# Side-chain swaps in a minibinder against elongation factor 1-beta

The surface covered by this binder was mostly β-sheet: a patch of small and branched hydrophobic side chains, interrupted by an asparagine and bordered by lysines and the N-terminus. It belongs to elongation factor 1-beta from an unclassified Candidatus Bathyarchaeota archaeon.

Target sequence, possibly a single domain: MAKVLASIKIFPADTSTDLSELKSKIEKKLPKDATIIASKEEPIAYGLVALIVNVAMPEEVSGKMDEVEEALKSTEGVSEIQVVNVTRV

Starting binder, 64 residues: SRAERLFRLLSERQQREFLEEFLEIFLRIVPPEEADSEEDRRRAYQRFFRINAEMLVEEFRARQ

Modelled complex:
């Protein structure tokens, strides 16, 4: 199954974003072989709250990390992403 | 660690339930047949724990 874990911080487009709905939208955009294992909310500033997701994906599939990043960036309501950590498991 | 502190706040029943869930998630990510050796599997578990334990125990506690 998955052999890479990535921790990714997701910045919502504005303070009105429902992070639960954003997570659901992200899950629909992710490749089928990439899964959100866990998530948390992290206050940033000015009422904006980031969504941090830990995503598991196959190590053997070339370009999978790029595909995951693009899926997150292209999700409605996402302003920016920041890859915090990538670890093989 | 914070994950251990949060875990210790759980009742004995909740601790058992959490550990079962935690292991189930790990095995879904690293199935027994995909580990090259027992050493590799133990190292994978340690990395998985380091990365996910705090978030998973927090999510578990929120559901209690």
């Amino acid at each position: 199954m998955a052999k890479v874990l990535a921790s990714i911080k997701i910045f919502p487009a504005d303070t009105s974003t429902d992070l639960s709905e954003l997570k659901s939208k992200i899950e629909k955009k992710l490749p089928k072989d990439a899964t959100i294992i866990a998530s948390k909310e992290e206050p940033i500033a000015y009422g904006l709250v980031a969504l941090i997701v830990n995503v598991a994906m196959p190590e053997e599939v070339s370009g999978k990390m790029d595909e995951v990043e693009e899926a997150l960036k292209s999700t409605e309501g996402v302003s920016e992403i920041q890859v915090v950590n990538v670890t093989r498991v | 660690s914070r994950a251990e502190r949060l875990f210790r706040l759980l009742s004995e029943r909740q601790q058992r339930e959490f550990l079962e869930e935690f292991l189930e998630i790990f095995l879904r990510i690293v199935p027994p047949e995909e580990a090259d050796s027992e050493e590799d599997r133990r190292r994978a578990y340690q990395r998985f724990f380091r990365i996910n334990a705090e978030m998973l125990v927090e999510e578990f506690r929120a559901r209690q």

All structures here were predicted, and each binding outcome was computed from the modelled interface, not measured.

The binder initially met the target through helix 3, the end of helix 2 and the loop between them. Every swap below was in the binder, and each mutant was made from and compared with the current lead, the best design up to that point.

## Asn52→Asp

Asn52, in helix 3, hydrogen-bonded to target Asn54. Swapping it for aspartate was predicted to weaken binding, and no reliable bound arrangement emerged. Aspartate has nearly the same shape, so the likely trouble was losing a hydrogen-bond donor or putting a charge beside hydrophobic surface.

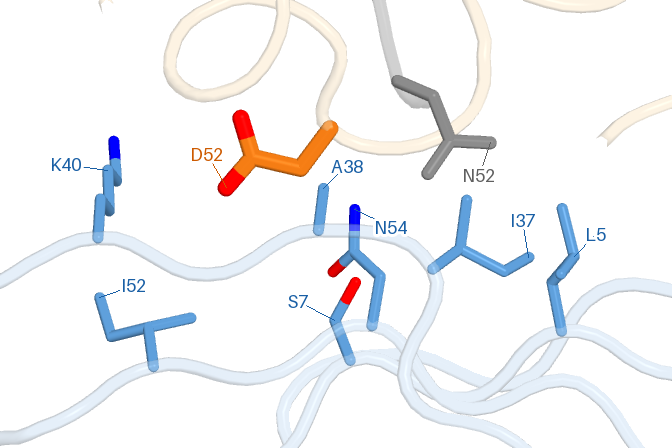
Asn52→Asp overlaid on the earlier pose near target Ile37 and Asn54, with the old side chain gray, the new one orange and target residues blue. Dashes in these pictures mark polar contacts in a single prediction; the discussion ignores those that don't recur across predictions.

## Arg28→Ile

Arg28, in helix 2, had no consistent contact with the target. Isoleucine there made a poorer predicted binder, whose placement was uncertain. The contacts did not explain this, though an exposed helical position may prefer a polar residue.

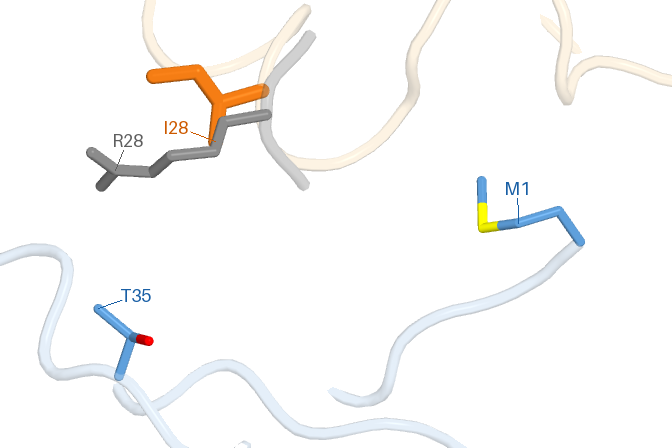
Arg28→Ile, with target Met1 and Thr35.

## Ile51→Gln/Met55→Ser

In helix 3, Ile51 rested on target Leu5 and Thr87 and made a backbone hydrogen bond to Asn54, while binder Met55 spanned target Ala38, Ser39, Lys40, Ile52 and Asn54. Predicted affinity decreased with the two polar replacements. The complex could not be modelled confidently, probably because hydrophobic packing was removed, although either swap could have been responsible.

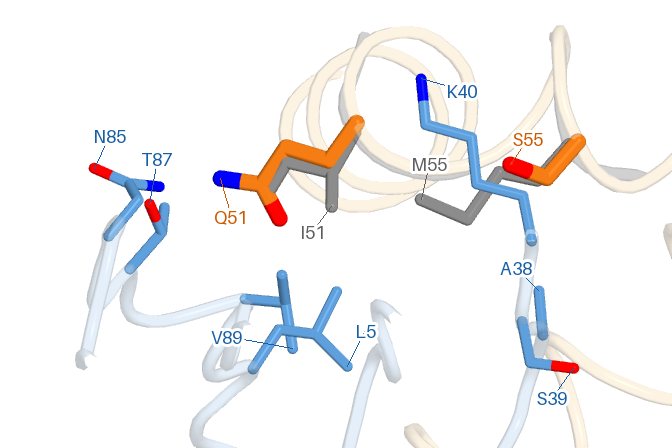
Ile51→Gln/Met55→Ser superimposed on the earlier pose, near target Leu5, Ala38, Lys40 and Thr87.

## Arg28→Glu/Glu34→Asp

Arg28 lacked a steady partner, whereas loop residue Glu34 lay against target Met1 and hydrogen-bonded to its backbone. Predicted binding was essentially unchanged, so the starting design remained the current lead. Glu28 stayed clear of the target, Asp34 touched Met1 without the hydrogen bond, and binder Phe48 lost contact with target Ile37.

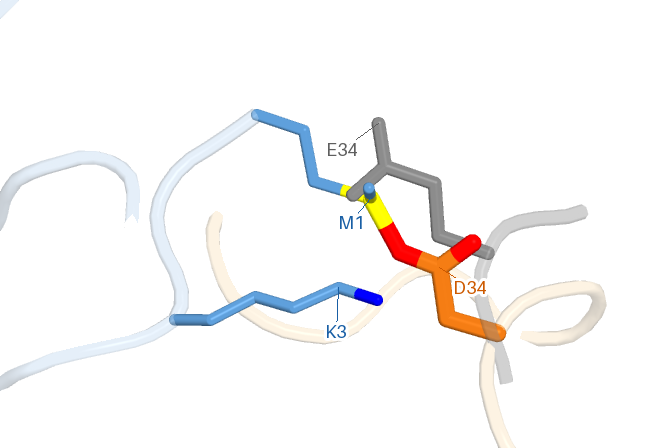
Glu34→Asp beside target Met1 and Lys3.

## Asn52→Val

This swap replaced the amide bonded to target Asn54 with a small hydrophobic group. The result was a predicted loss, with no dependable binding mode. Neither valine nor aspartate can donate a side-chain hydrogen bond, which suggested that asparagine's donor mattered.

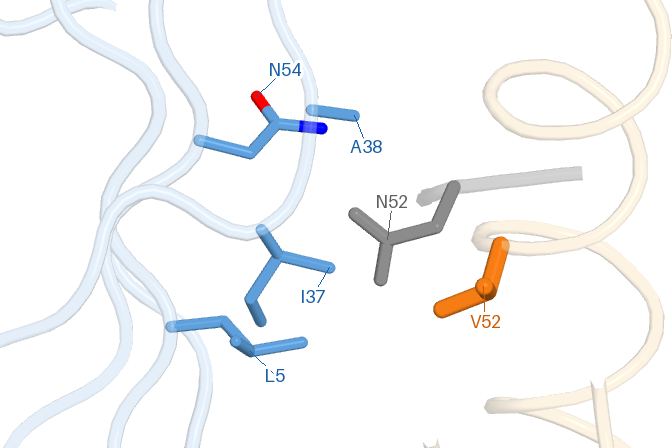
Asn52→Val placed on the earlier pose, among target Leu5, Ile37, Ala38 and Asn54.

## Val30→Ile/Glu34→Asp/Arg47→Thr

In the binder's loop, Val30 only grazed target Val89 and Glu34 held target Met1. Arg47, in helix 3, brushed target Thr87, Arg88 and Val89. Together the swaps gave a large predicted gain, and this mutant became the current lead.

Ile30 now packed against Val89, Asp34 lay on Met1 with a backbone-to-backbone hydrogen bond, and Thr47 remained peripheral. Elsewhere, binder Ile29 reached target Thr35, binder Asn52 met target Ile37, and binder Glu54 formed a salt bridge with target Lys40. Isoleucine's extra carbon may have filled a gap, but no swap was tested alone.

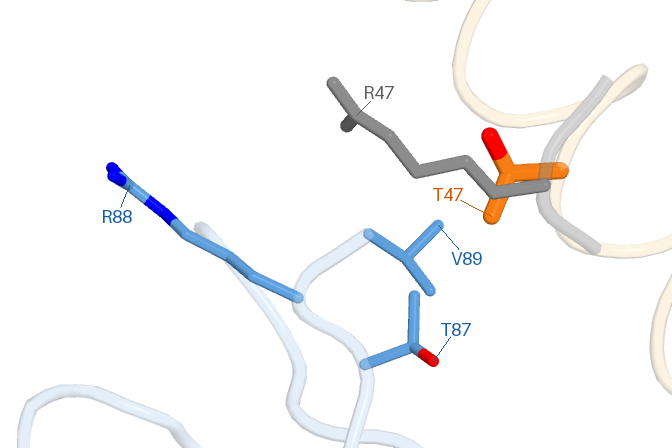
Arg47→Thr opposite target Thr87, Arg88 and Val89.

## Glu59→Leu

Glu59, late in helix 3, sat against target Ala38 and hydrogen-bonded to the backbone of Ser39. With leucine, the modelled interaction got much weaker. The new side chain merely skimmed both residues and could not accept a hydrogen bond, so a polar anchor on this strand was probably lost.

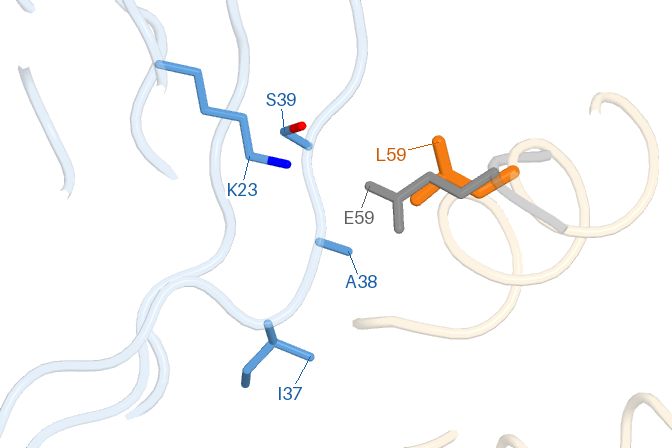
Glu59→Leu near target Lys23, Ala38 and Ser39.

## Val57→Ile

Val57, also in helix 3, made no lasting target contact. Isoleucine was predicted to strengthen binding and was carried forward. It did not engage the target either, but binder Phe48 gained contact with target Leu5 while binder Ala44 eased off target Val89. The benefit may have come indirectly, through packing within the binder.

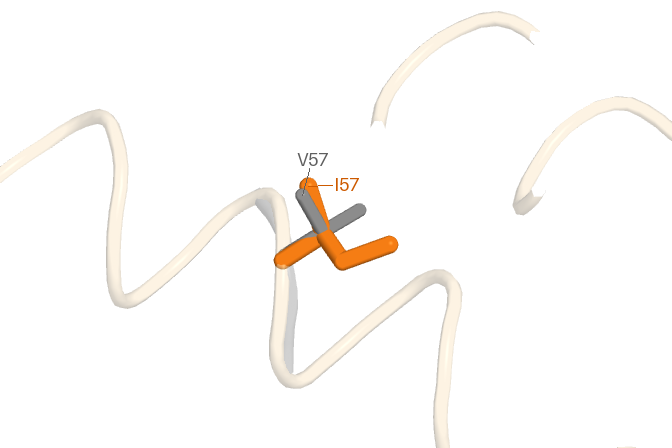
Val57→Ile, with no target residue near enough to show.

## Ala44→Glu

Ala44, in helix 3, now only brushed target Val89. Glutamate there caused a large predicted loss. It packed against Val89, and binder Glu33 reached target Met1, but binder Ile29 lost target Ala56. A carboxylate beside valine is costly to desolvate and may have displaced the binder, so added contact was no guarantee of improvement.

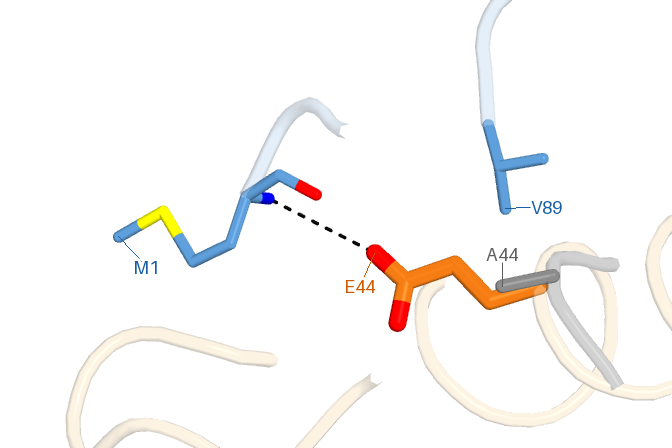
Ala44→Glu, with target Met1 and Val89.

## Leu56→Tyr

Leu56, in helix 3, rested on target Ala38. The tyrosine mutant was a far poorer predicted binder and could not be positioned with confidence. The ring was plausibly too bulky for a spot where helix and sheet came close.

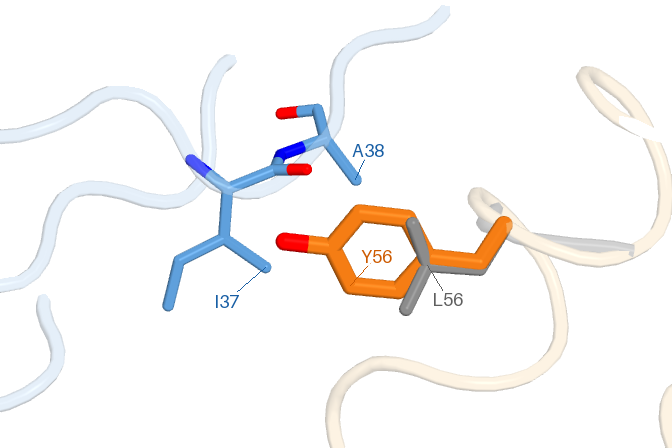
Leu56→Tyr overlaid on the earlier pose, by target Ile37 and Ala38.

## Ile29→Lys/Ile30→Val/Phe48→Ile

Ile29, in helix 2, covered target Thr35, Ile37 and Ala56. Binder Ile30 touched target Val89, and Phe48 in helix 3 lay on target Leu5 and Ile37. Predicted affinity decreased sharply when all three were swapped, and no convincing complex formed. Adding a charge to this hydrophobic cluster while shrinking two members probably disrupted it, though the individual costs were unknown.

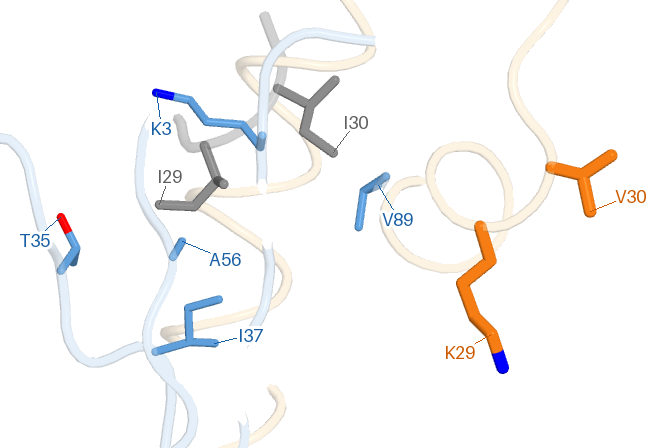
Ile29→Lys/Ile30→Val set on the earlier pose, near target Thr35, Ile37, Ala56 and Val89.

## Leu56→Ile/Glu59→Arg

Both original residues leaned on target Ala38, and Glu59 also bonded to the backbone of target Ser39. This pair was predicted to weaken binding. Ile56 made only glancing contact with target Ile37 and Ala38, and Arg59 found no steady partner. Like leucine, arginine cannot replace glutamate as a hydrogen-bond acceptor, although the altered branching at position 56 may also have contributed.

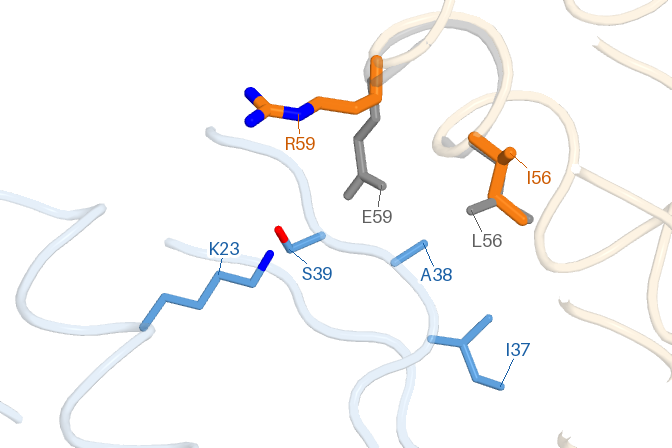
Leu56→Ile/Glu59→Arg facing target Lys23, Ile37, Ala38 and Ser39.

## Ile25→Val/Ile29→Tyr/Ala44→Leu

Ile25, in helix 2, lightly touched target Ile37, as binder Ala44 did target Val89. Binder Ile29 sat on target Thr35, Ile37 and Ala56. The modelled interaction became far weaker, leaving the bound geometry unresolved. Crowding by tyrosine or leucine was a reasonable explanation, but the three effects could not be separated.

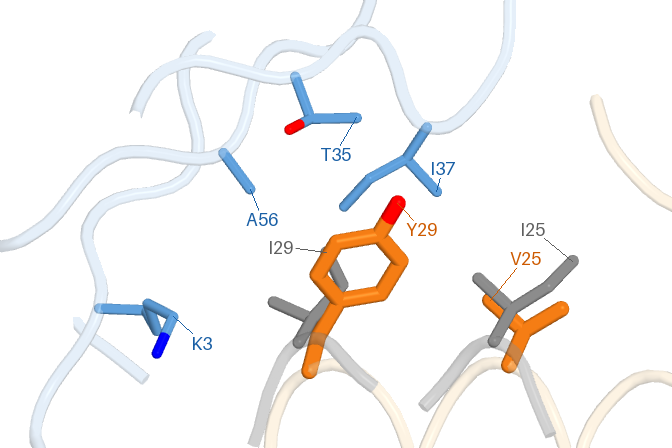
Ile25→Val/Ile29→Tyr near target Thr35, Ile37 and Ala56.

## Ile29→Ala/Glu59→Lys

These swaps altered two separate holds: Ile29 on target Thr35, Ile37 and Ala56, and Glu59 on target Ala38 and Ser39. A large predicted loss followed, with no trustworthy placement. Alanine probably left hydrophobic surface uncovered, while lysine could not accept the backbone hydrogen bond. Either might have sufficed.

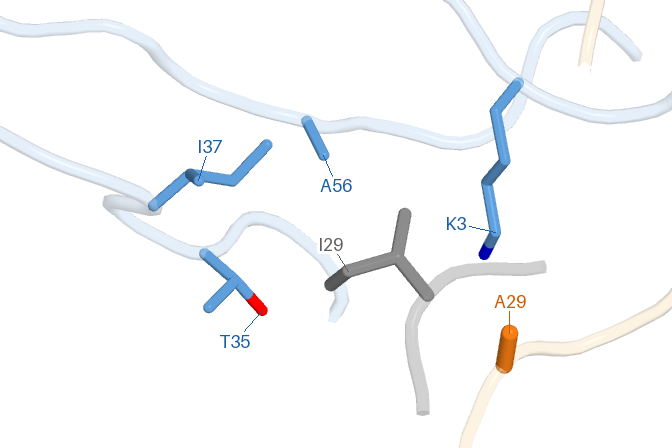
Ile29→Ala superimposed on the earlier pose, beside target Thr35, Ile37 and Ala56.

## Ile30→Phe/Arg42→Glu/Thr47→Arg

Ile30 packed against target Val89. In helix 3, Arg42 had no regular target contact and Thr47 skimmed target Thr87, Arg88 and Val89. The mutant was a poorer predicted binder.

Phe30 reached target Lys3 and Val89, and Arg47 touched Val89 and bonded to the backbone of target Arg88. Binder Glu59 added a salt bridge to target Lys23 and a hydrogen bond to Ser39. However, binder Ile29 left target Ile37, and binder Ile51 lost its bond to target Asn54. The larger side chains may have gained peripheral contacts at the expense of central ones.

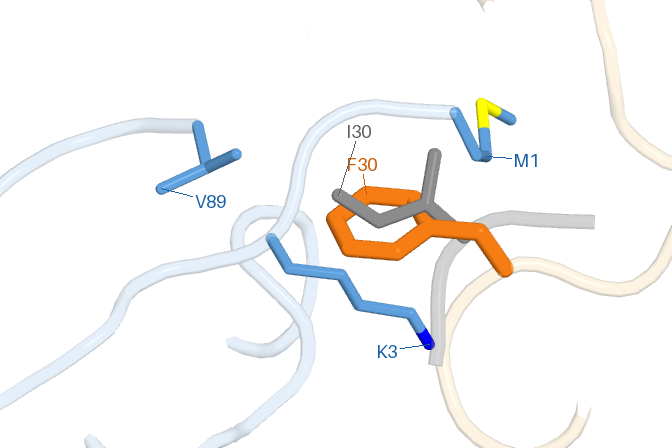
Ile30→Phe among target Met1, Lys3 and Val89.

## Leu23→Arg/Ala35→His

Neither Leu23 in helix 2 nor Ala35 in the loop consistently touched the target. Predicted affinity increased, making this mutant the current lead. Arg23 stayed off the interface and His35 just grazed target Val89, but binder Asp34 gained a salt bridge to target Lys3, while binder Ile51 lost target Leu5. A repositioned loop could account for the gain, though neither swap was isolated.

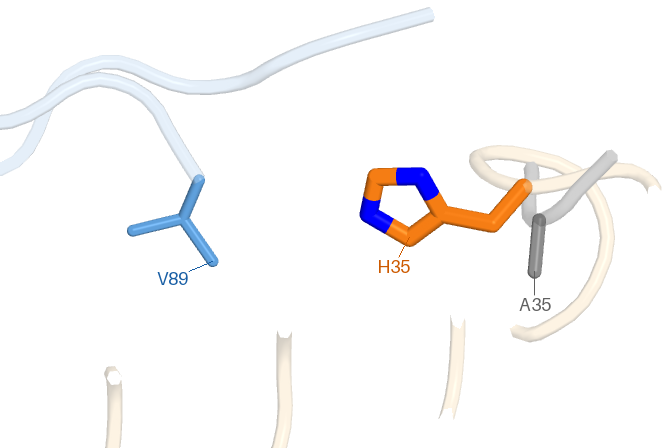
Ala35→His next to target Val89.

## Ala3→Leu/His35→Gln/Thr47→Arg

Ala3, in helix 1, had no steady target partner. Binder His35 brushed target Val89, and binder Thr47 brushed target Thr87 and Val89. The combination was predicted to weaken binding greatly.

Leu3 remained out of contact, Gln35 grazed target Met1, and Arg47 again bonded to the backbone of target Arg88. Binder Ala44, Ile51 and Leu56 gained packing on target Val89, Leu5 and Ile37, respectively, but the salt bridge from Asp34 to target Lys3 disappeared. That loss may have outweighed the additions.

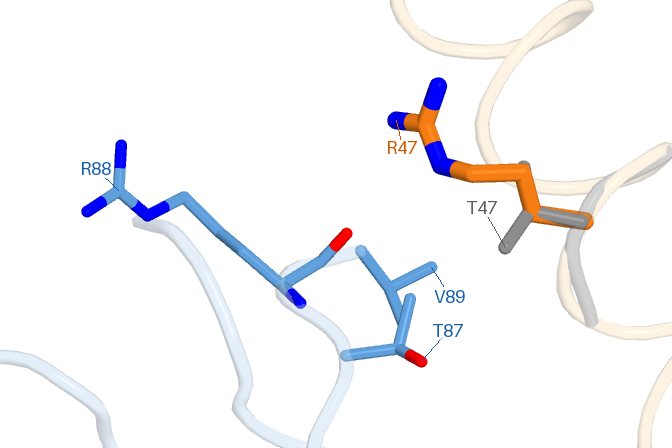
Thr47→Arg alongside target Thr87, Arg88 and Val89.

## The final design and what this target wants

The best design carried Leu23→Arg/Val30→Ile/Glu34→Asp/Ala35→His/Arg47→Thr/Val57→Ile. It was a far better predicted binder than the start, with a confidently modelled interface.

Final sequence: SRAERLFRLLSERQQREFLEEFREIFLRIIPPEDHDSEEDRRRAYQTFFRINAEMLIEEFRARQ

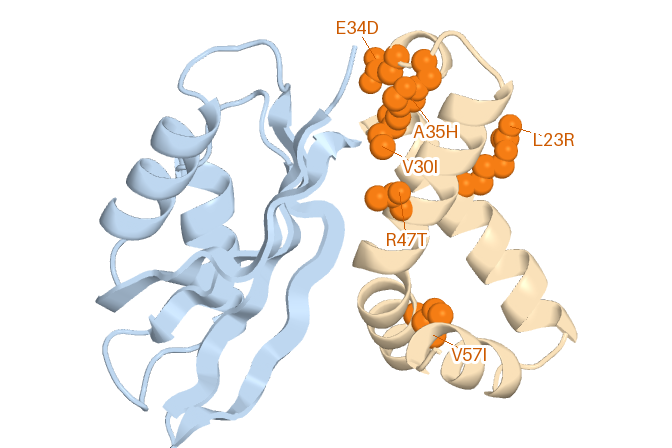
The whole final complex, with the target pale blue, the binder pale orange and side chains that differ from the start as orange spheres.

The predictions favored closely fitted hydrophobic side chains across the sheet: Ile29 over target Thr35, Ile37 and Ala56, Ile30 against target Lys3 and Val89, and Phe48 on target Leu5 and Ile37. Binder Ile51, Met55 and Leu56 extended that surface, with the methionine spanning neighboring strands. Most of these were changed only in combination, so their individual requirements were less certain.

The favored polar anchors were an amide at binder position 52 for target Asn54, glutamate at 59 for the backbone of target Ser39, and a loop that presented Asp34 to target Met1 and Lys3. Positions outside the interface also deserved attention, as Ile57 showed.

The predictions argued against removing those anchors, putting glutamate at 44 or tyrosine at 56, or making 51 and 55 both polar. Every mutant that replaced Ile29 or restored Arg47 also lost predicted affinity, always alongside other swaps. Overall, they favored preserving the central fit over adding bulk to reach more of the target.